Target, a universal stress protein from Archaea: MKILLGVGGSDHSRRALEETADRVRETGDELTVAIFRSEAVEAPLTDIEADVDEVLETHDVTAEVTRVSGHPGGELVTLADQEGYDRLVIGGGTRSPLGKIQLGSVAEFVVLNAETPVTLIR

Starting nanobody, numbered sequentially along the chain: EVQLVESGGGLVQPGGSLRLSCTASGMIYRILAMGWYRQAPGNQRELAATITSDGITNYADSVKGRFTISRDKNTVYLQMNSLKPEDTAVYYCHLLTEDPRGYLDIYWGQGTQVTVSS

Modelled complex:
């Protein structure tokens, strides 16, 4: 599979990155990590990228790492739908009861607009 | 992989009725919710109706009292009554599942056109 993972520097994003890296290591799927800056996270893109590189190295996974700008949800959807990805993965979801999922603005946009299947790692 | 097959759309006069159906197939560990979203030209995709695995329903205000959602295993139905021109849209089947690791997967159907016109 060809997997696109969105990482925005939140705790949910880091968990999603770690879980996806482990999965890719086991499956041999092709991974691209798209790094974005959200309004909720103050860390600069360089710090987020450094964290991504560290996790990929620790999990012994090779992946293309790219930065997206502008409207992160829109750019992620465009990449996933137009660049031939099989799945778009993003950190998100909730500690709320089943059936009520609280999402950040980027994850909510992705879920509502992507034609590519979306996986939320929570 | 999971596939959604929609049917039941078409052309209908104002005040008429249509019944949409959508069947999910493939390897599905657990269905959490199914439903219908709709998208008119130039608009964003918006909720029409959803139903959880526990039978809890949620409707957009614009369709309450006119639409009824129900589910039988992997098939979701939308009974649309008293249809209005503003209900004209492509209706997309929506599936929310959980895999054994607890990850949530969201799937969309290819869409079925509903047109309400004289």
């Amino acid at each position: 599979m060809k997997i696109l993972l969105g990482v925005g520097g939140s705790d949910h994003s880091r968990r999603a990155l770690e879980e996806t890296a482990d999965r890719v290591r086991e499956t041999g799927d092709e991974l691209t990590v798209a790094i974005f800056r959200s309004e909720a996270v103050e860390a600069p893109l360089t710090d987020i990228e450094a964290d991504v590189d560290e996790v990929l190295e620790t999990h012994d996974v090779t992946a293309e790492v790219t930065r997206v700008s502008g409207h992160p949800g829109g750019e992620l959807v465009t990449l996933a739908d137009q660049e031939g990805y099989d799945r778009l993965v993003i950190g998100g979801g909730t500690r709320s009861p089943l059936g009520k999922i609280q999402l950040g603005s980027v994850a909510e946009f992705v879920v509502l607009n992507a034609e590519t299947p979306v996986t939320l790692i929570r | 992989e999971v596939q959604l097959v929609e049917s039941g759309g078409g052309l209908v006069q104002p005040g008429g009725s249509l019944r949409l159906s959508c069947t999910a197939s493939g390897m599905i560990y657990r269905i959490l919710a199914m439903g219908w979203y709709r998208q008119a030209p130039g608009n964003q995709r918006e909720l029409a109706a959803t139903i959880t695995s526990d039978g809890i329903t949620n409707y957009a205000d614009s369709v309450k009292g006119r639409f009824t959602i129900s589910r039988d295993k992997n098939t979701v139905y939308l009974q649309m009554n008293s249809l209005k021109p503003e209900d004209t849209a492509v209706y997309y089947c929506h599936l929310l599942t959980e895999d054994p690791r607890g990850y949530l997967d969201i799937y969309w159907g290819q869409g079925t056109q509903v047109t309400v016109s004289s």

All structures and outcomes described here came from computed predictions of the interface, not from measurements.

The first mutant, Y107K in the binder's CDR3, ranked worse than the starting sequence. The tyrosine had rested against target P117, whereas the lysine mutant could not be placed reliably. Aromatic rings often stack well on proline, and a flexible, charged chain was probably a poor substitute.

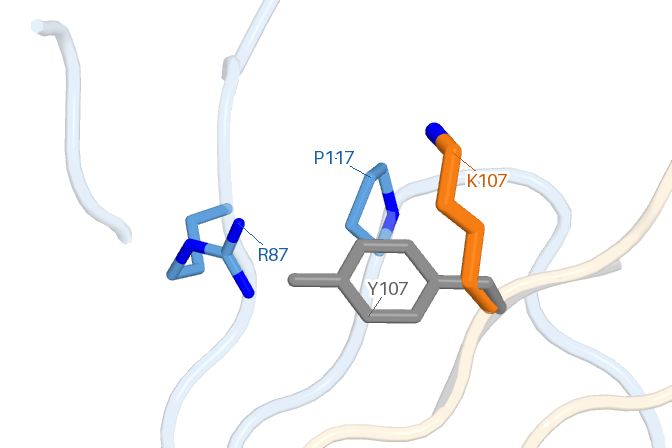
Y107K beside target R87 and P117, with the old side chain gray, the new one orange and target residues blue. Each close-up shows one of several predicted models, with close polar atoms joined by dashes; the text counts only contacts that most of the models share.

Predicted affinity fell with D105S, also in CDR3. The aspartate had formed a salt bridge with R87 and a hydrogen bond with T119, both on target strands. No dependable model emerged for serine, which may have been too short to reach both partners.

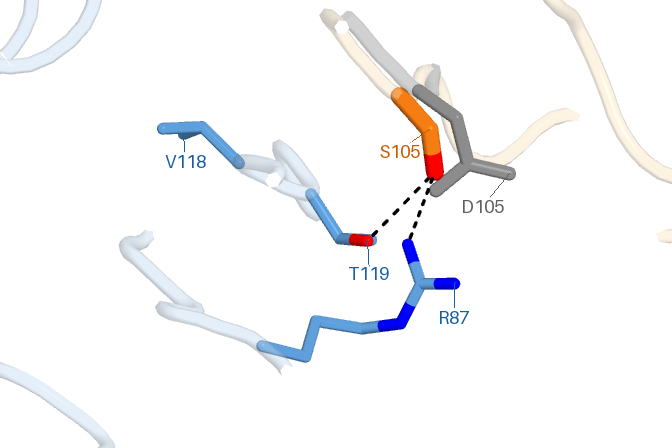
D105S with target R87, V118 and T119.

Y107S underperformed in silico against the parent sequence. It removed the ring that had covered target P117 and left the binding geometry uncertain. Since serine is neutral, the added charge was unlikely to be the whole explanation for the lysine result.

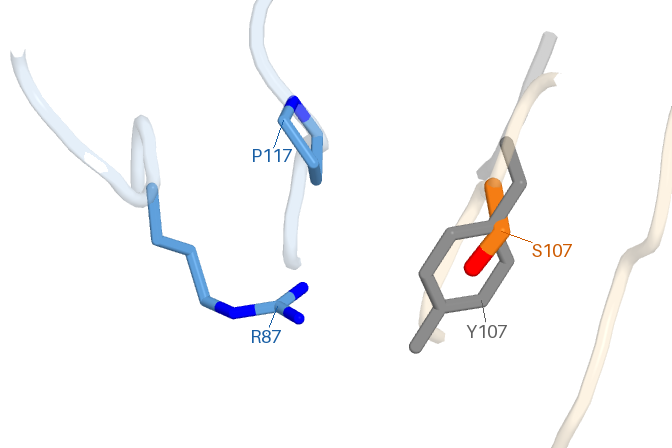
Y107S near target R87 and P117.

Computed binding went down with the CDR3 replacement I106M. Isoleucine had nestled against target V111 and L120 while its backbone hydrogen-bonded to that of target V118. Methionine is also hydrophobic, yet gave no trustworthy complex. The stiffer, β-branched isoleucine plausibly suited this strand pairing better.

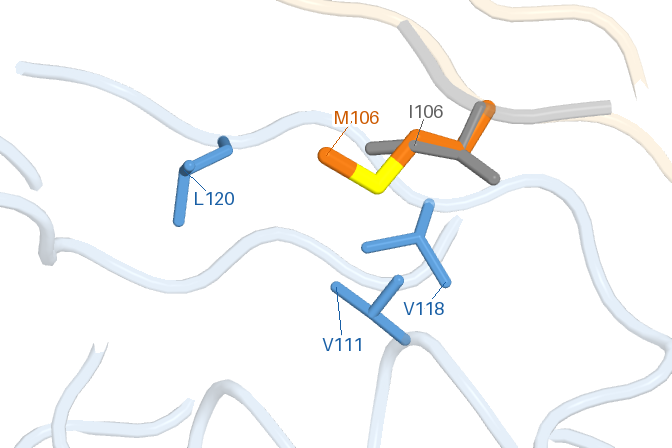
I106M among target V111, V118 and L120.

A33E, in CDR1, ranked better and became the parent sequence. Neither alanine nor glutamate made a lasting contact with the target, so direct contacts did not explain the gain.

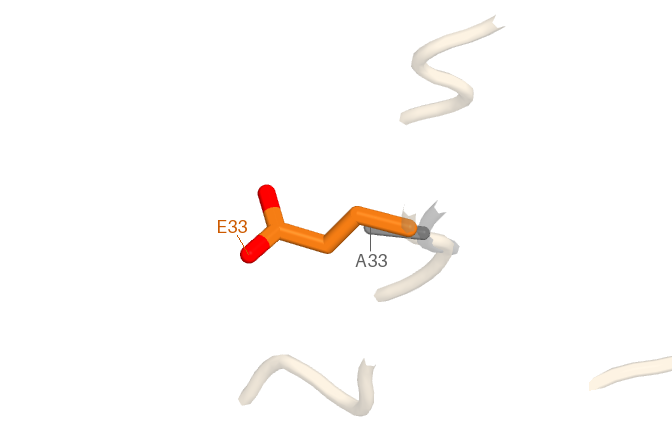
A33E, with no target residue close enough to draw.

The CDR2 replacement N58D left predicted affinity about level and was not kept. Asparagine had no consistent partner, while aspartate lay against target K100 and formed a salt bridge with it. Elsewhere, binder W108 gained packing against target V111, and binder Y107 lost its contact with target P117. These changes may have offset one another.

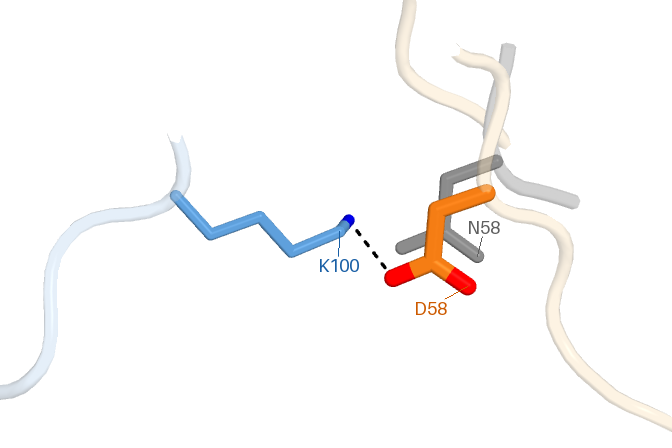
N58D next to target K100.

Y103R, in CDR3, ranked worse than the parent sequence. Tyrosine had hydrogen-bonded to E19 on a target helix and lain across target E19, T119 and I121. Arginine kept the T119 and I121 contacts and made a salt bridge to E19, but brought its positive charge close to target R23. That repulsion probably outweighed the new ion pair.

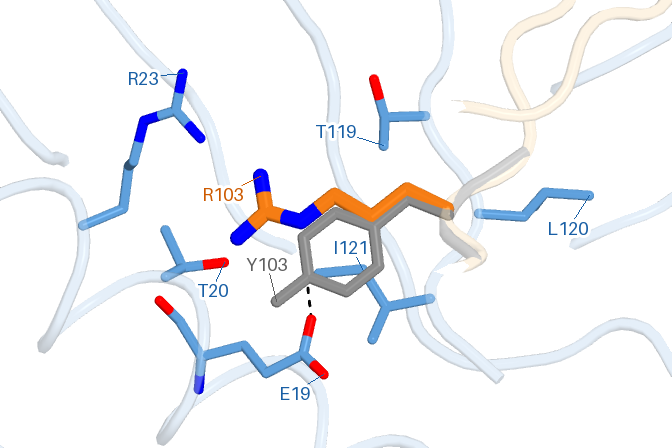
Y103R with target E19, R23, T119 and I121.

With Y107A, predicted affinity fell. Alanine lost the contact with target P117, and new packing between binder I56 and target L98 did not make up the difference. Together with the lysine and serine mutants, this suggested that the position needed the broad surface of a ring.

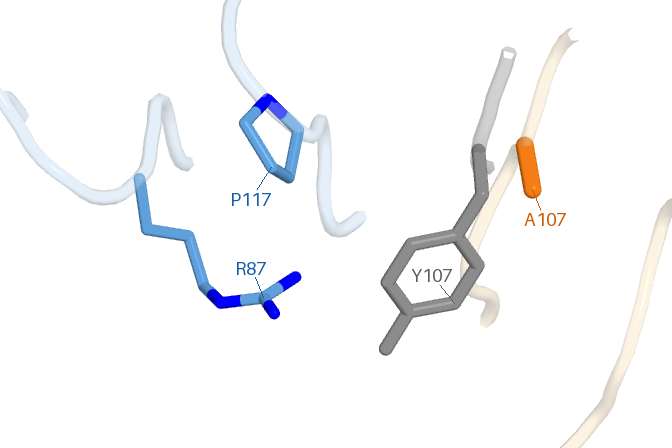
Y107A beside target R87 and P117.

The CDR3 mutant R101K ranked about the same, and the parent sequence stood. The arginine, paired with target E26 in the starting model, formed a salt bridge with target E19 in the parent. Lysine held no persistent contact, so that bridge appeared to contribute little.

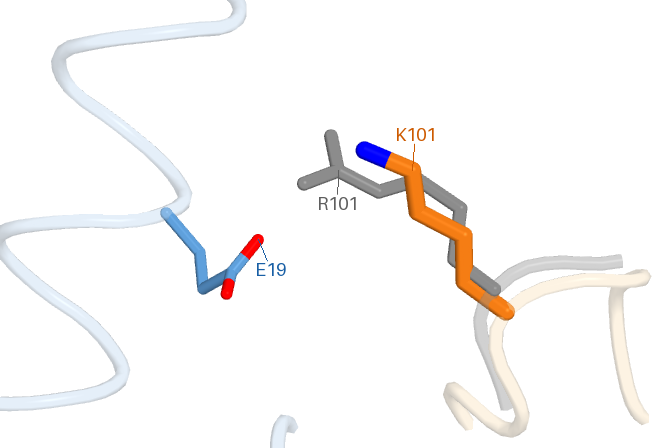
R101K near target E19.

L104N, in CDR3, underperformed in silico. Leucine had packed against target I101, L120 and R122. Asparagine preserved the main-chain hydrogen bond to L120 but gave up that packing, and the salt bridge from binder E98 to target R122 also disappeared. Backbone pairing alone seemed insufficient without a nonpolar side chain over this patch.

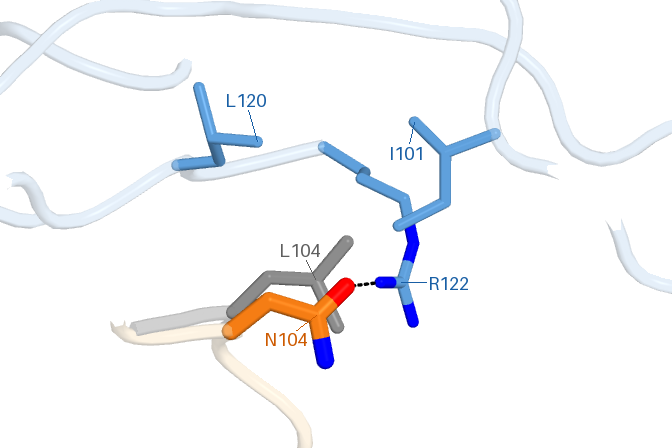
L104N with target I101, L120 and R122.

Computed binding went down for D105L. Leucine leaned on target T119 but could reproduce neither the aspartate's hydrogen bond to it nor the salt bridge to target R87. As with serine, the result pointed to a need for a polar group able to engage both.

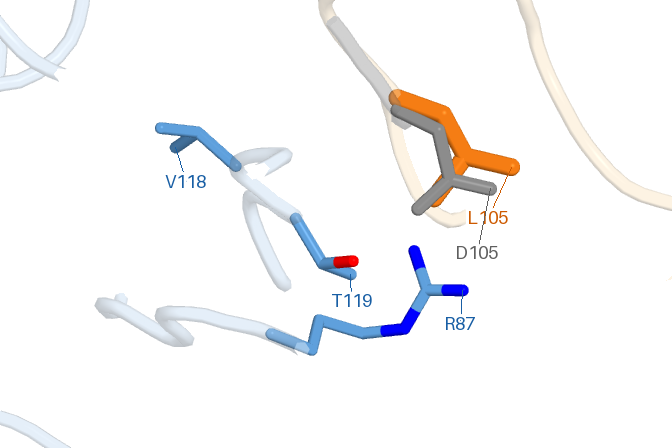
D105L alongside target R87, V118 and T119.

Y103N outperformed the parent sequence in silico and was carried forward with A33E. Asparagine gave up the ring's packing against target E19 and T119, but retained the hydrogen bond to E19 and the contact with target I121. It also added a hydrogen bond to the backbone of target R122. This extra bond, made without putting a charge near target R23, may have more than repaid the lost surface.

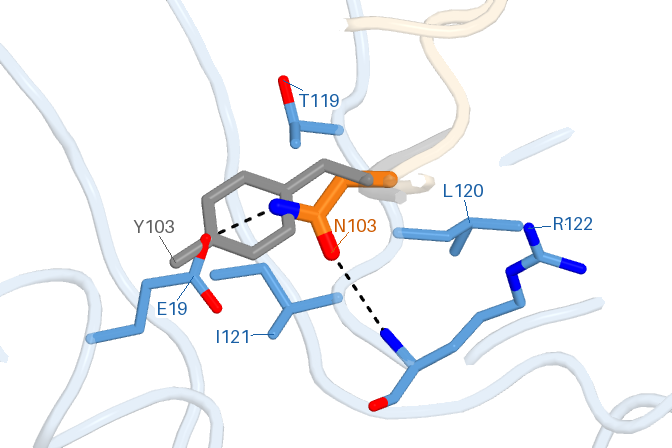
Y103N among target E19, T119, I121 and R122.

R101N made no appreciable difference to the ranking and was dropped. Arginine's packing and salt bridge with target E19 gave way to glancing contacts with target E19 and R23. As the lysine mutant had suggested, the bridge seemed dispensable, and now so did the positive charge.

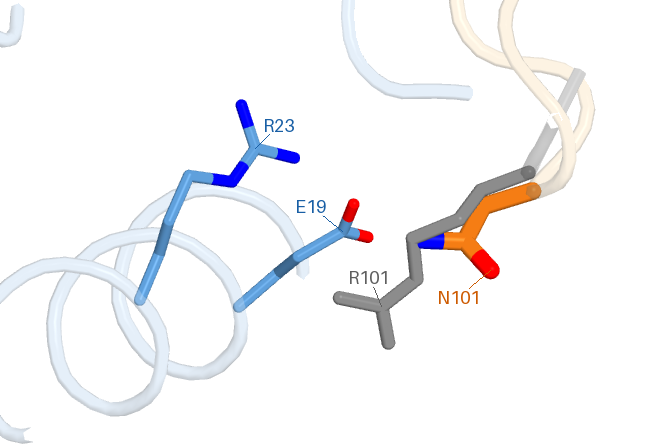
R101N near target E19 and R23.

When N58D was tried on the newer parent sequence, computed binding held steady, and the replacement was again left out. Aspartate formed a salt bridge with target K100 where asparagine had lacked a stable contact. The cost of stripping water from two charged groups may have cancelled their attraction.

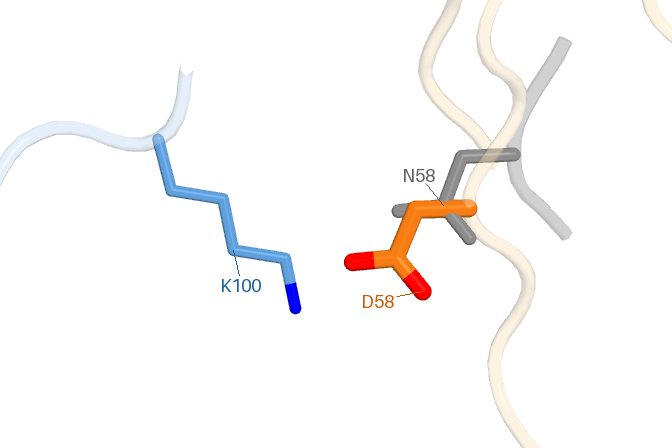
N58D with target K100.

L104F ranked roughly level with the parent sequence, so leucine stayed. Phenylalanine maintained the backbone bond to target L120 and the packing against target I101, L120 and R122, and also reached target G93 and R95. Binder E98 gained a salt bridge to R95. Set beside L104N, this implied that hydrophobic cover mattered here but that leucine already supplied enough.

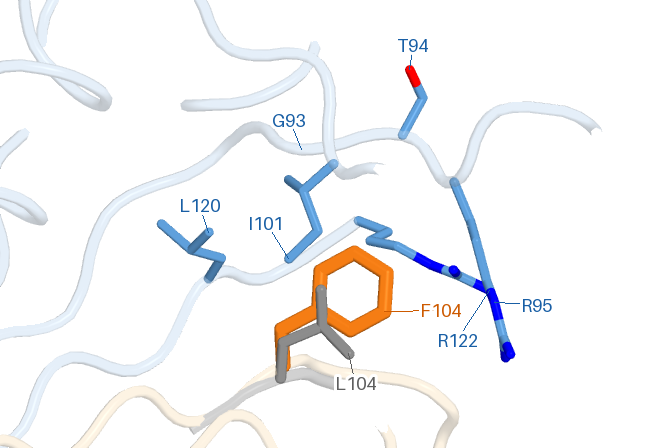
L104F with target G93, R95, I101, L120 and R122.

Predicted affinity rose when R101Y, N103Y and D105H were made together, and this mutant became the parent sequence. Binder Y101 lay against target R23 instead of pairing with target E19 as arginine had. The restored Y103 lost asparagine's bond to the target R122 backbone, but hydrogen-bonded to both E19 and R23 and packed against them and target T119 and I121. Binder H105 exchanged the salt bridge with target R87 for a hydrogen bond, while both bonding to and resting on T119. Binder L104 lost its packing against target L120, and binder Y107 lost a hydrogen bond to R87. The two tyrosines may have cooperated around R23, but no single replacement could be credited.

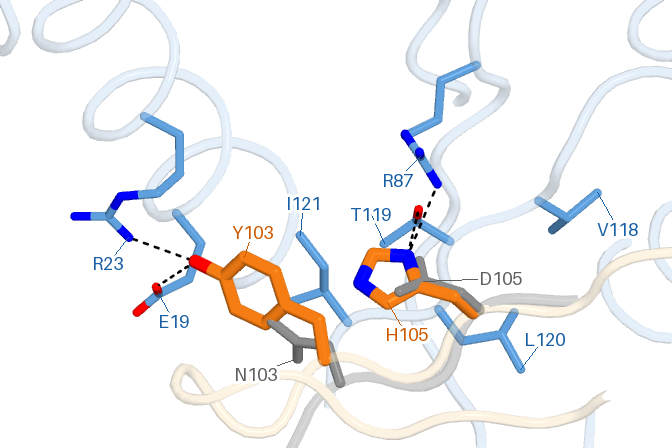
N103Y and D105H with target E19, R23, R87, T119 and I121.

Y103L ranked far worse. Leucine's side chain could not supply the tyrosine's hydrogen bonds to target E19 and R23, and the model found no convincing arrangement for the complex. Taken with the arginine and asparagine results, this suggested a preference for an uncharged side chain capable of hydrogen bonding.

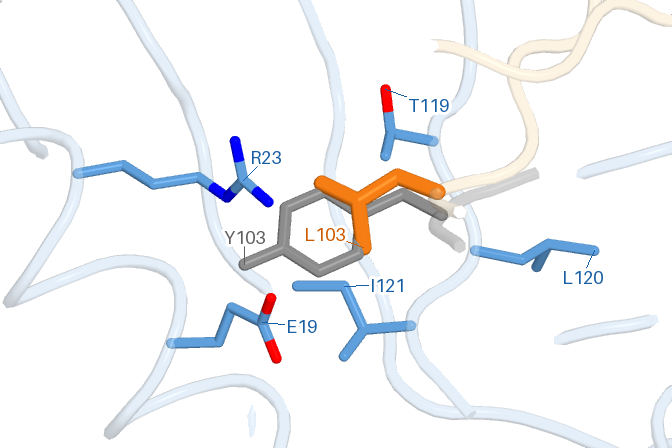
Y103L beside target E19, R23, T119 and I121.

The CDR3 replacement L96W underperformed in silico. Tryptophan kept leucine's contact with target I101 and extended to target L120, while binder L104 regained L120 and binder I106 gained packing against target V118. However, binder Y103 lost both its hydrogen bond and its packing with target R23. The bulky ring may have shifted the loop, adding nonpolar contact at the expense of a more useful interaction.

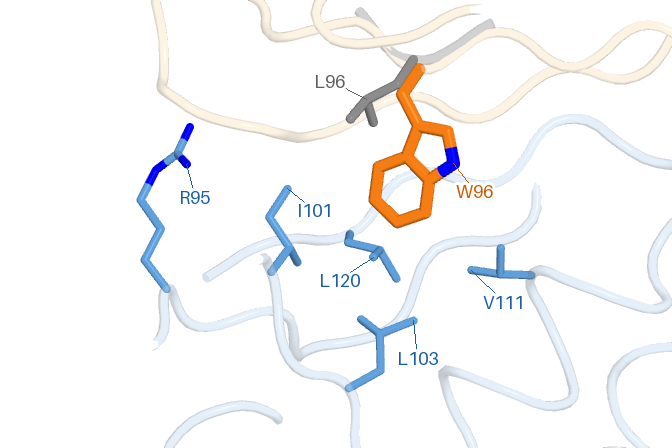
L96W with target R95, I101, V111 and L120.

Computed binding went down sharply for the mutant combining Y29D, R30K and Y101R. The two CDR1 positions, 29 and 30, had no sustained target contact before or after. At binder position 101, a ring lying against target R23 became a positive charge close to it, and binder Y103 lost its hydrogen bond and packing with R23. Repulsion was a plausible cause, although arginine had been tolerated in earlier parents and indirect effects from CDR1 could not be excluded.

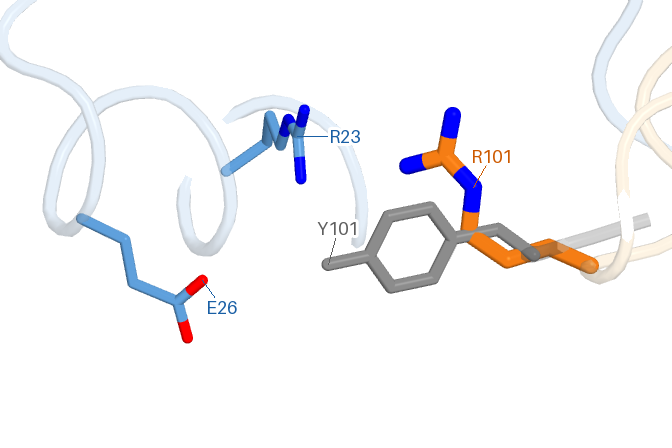
Y101R near target R23 and E26.

The best design carried A33E, R101Y and D105H, with position 103 back at its original tyrosine. It ranked far better than the starting nanobody, and its interface was predicted with confidence.

Its sequence was: EVQLVESGGGLVQPGGSLRLSCTASGMIYRILEMGWYRQAPGNQRELAATITSDGITNYADSVKGRFTISRDKNTVYLQMNSLKPEDTAVYYCHLLTEDPYGYLHIYWGQGTQVTVSS

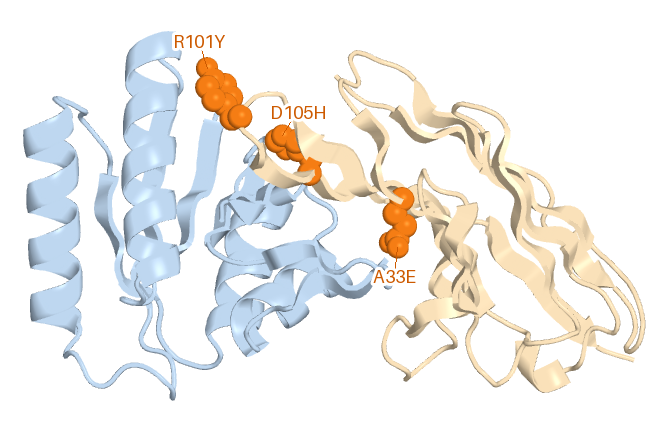
The final complex, with the target pale blue, the binder pale orange and side chains that differ from the start as orange spheres.

Overall, the predictions favored a CDR3 that paired its backbone with target V118 and L120 through binder positions 106 and 104. They preferred isoleucine at 106, leucine or phenylalanine at 104, leucine over tryptophan at 96, and tyrosine at 107 against target P117. Binder framework residues Y37 and W108, which were never varied, met target L112 and the V111 backbone.

On the polar side, the models favored a neutral hydrogen-bonding residue, tyrosine or asparagine, at binder 103 facing target E19, and aspartate or histidine at binder 105 linking target R87 and T119. Binder Y101 and H105 were supported only as part of a combination, and E33 helped without an evident contact. Salt bridges from binder positions 58 and 101 made little predicted difference. The changes to avoid were positive charge crowding target R23, leucine at 103 or 105, serine at 105, a small polar residue at 104, flexible methionine at 106, and loss of the ring at 107.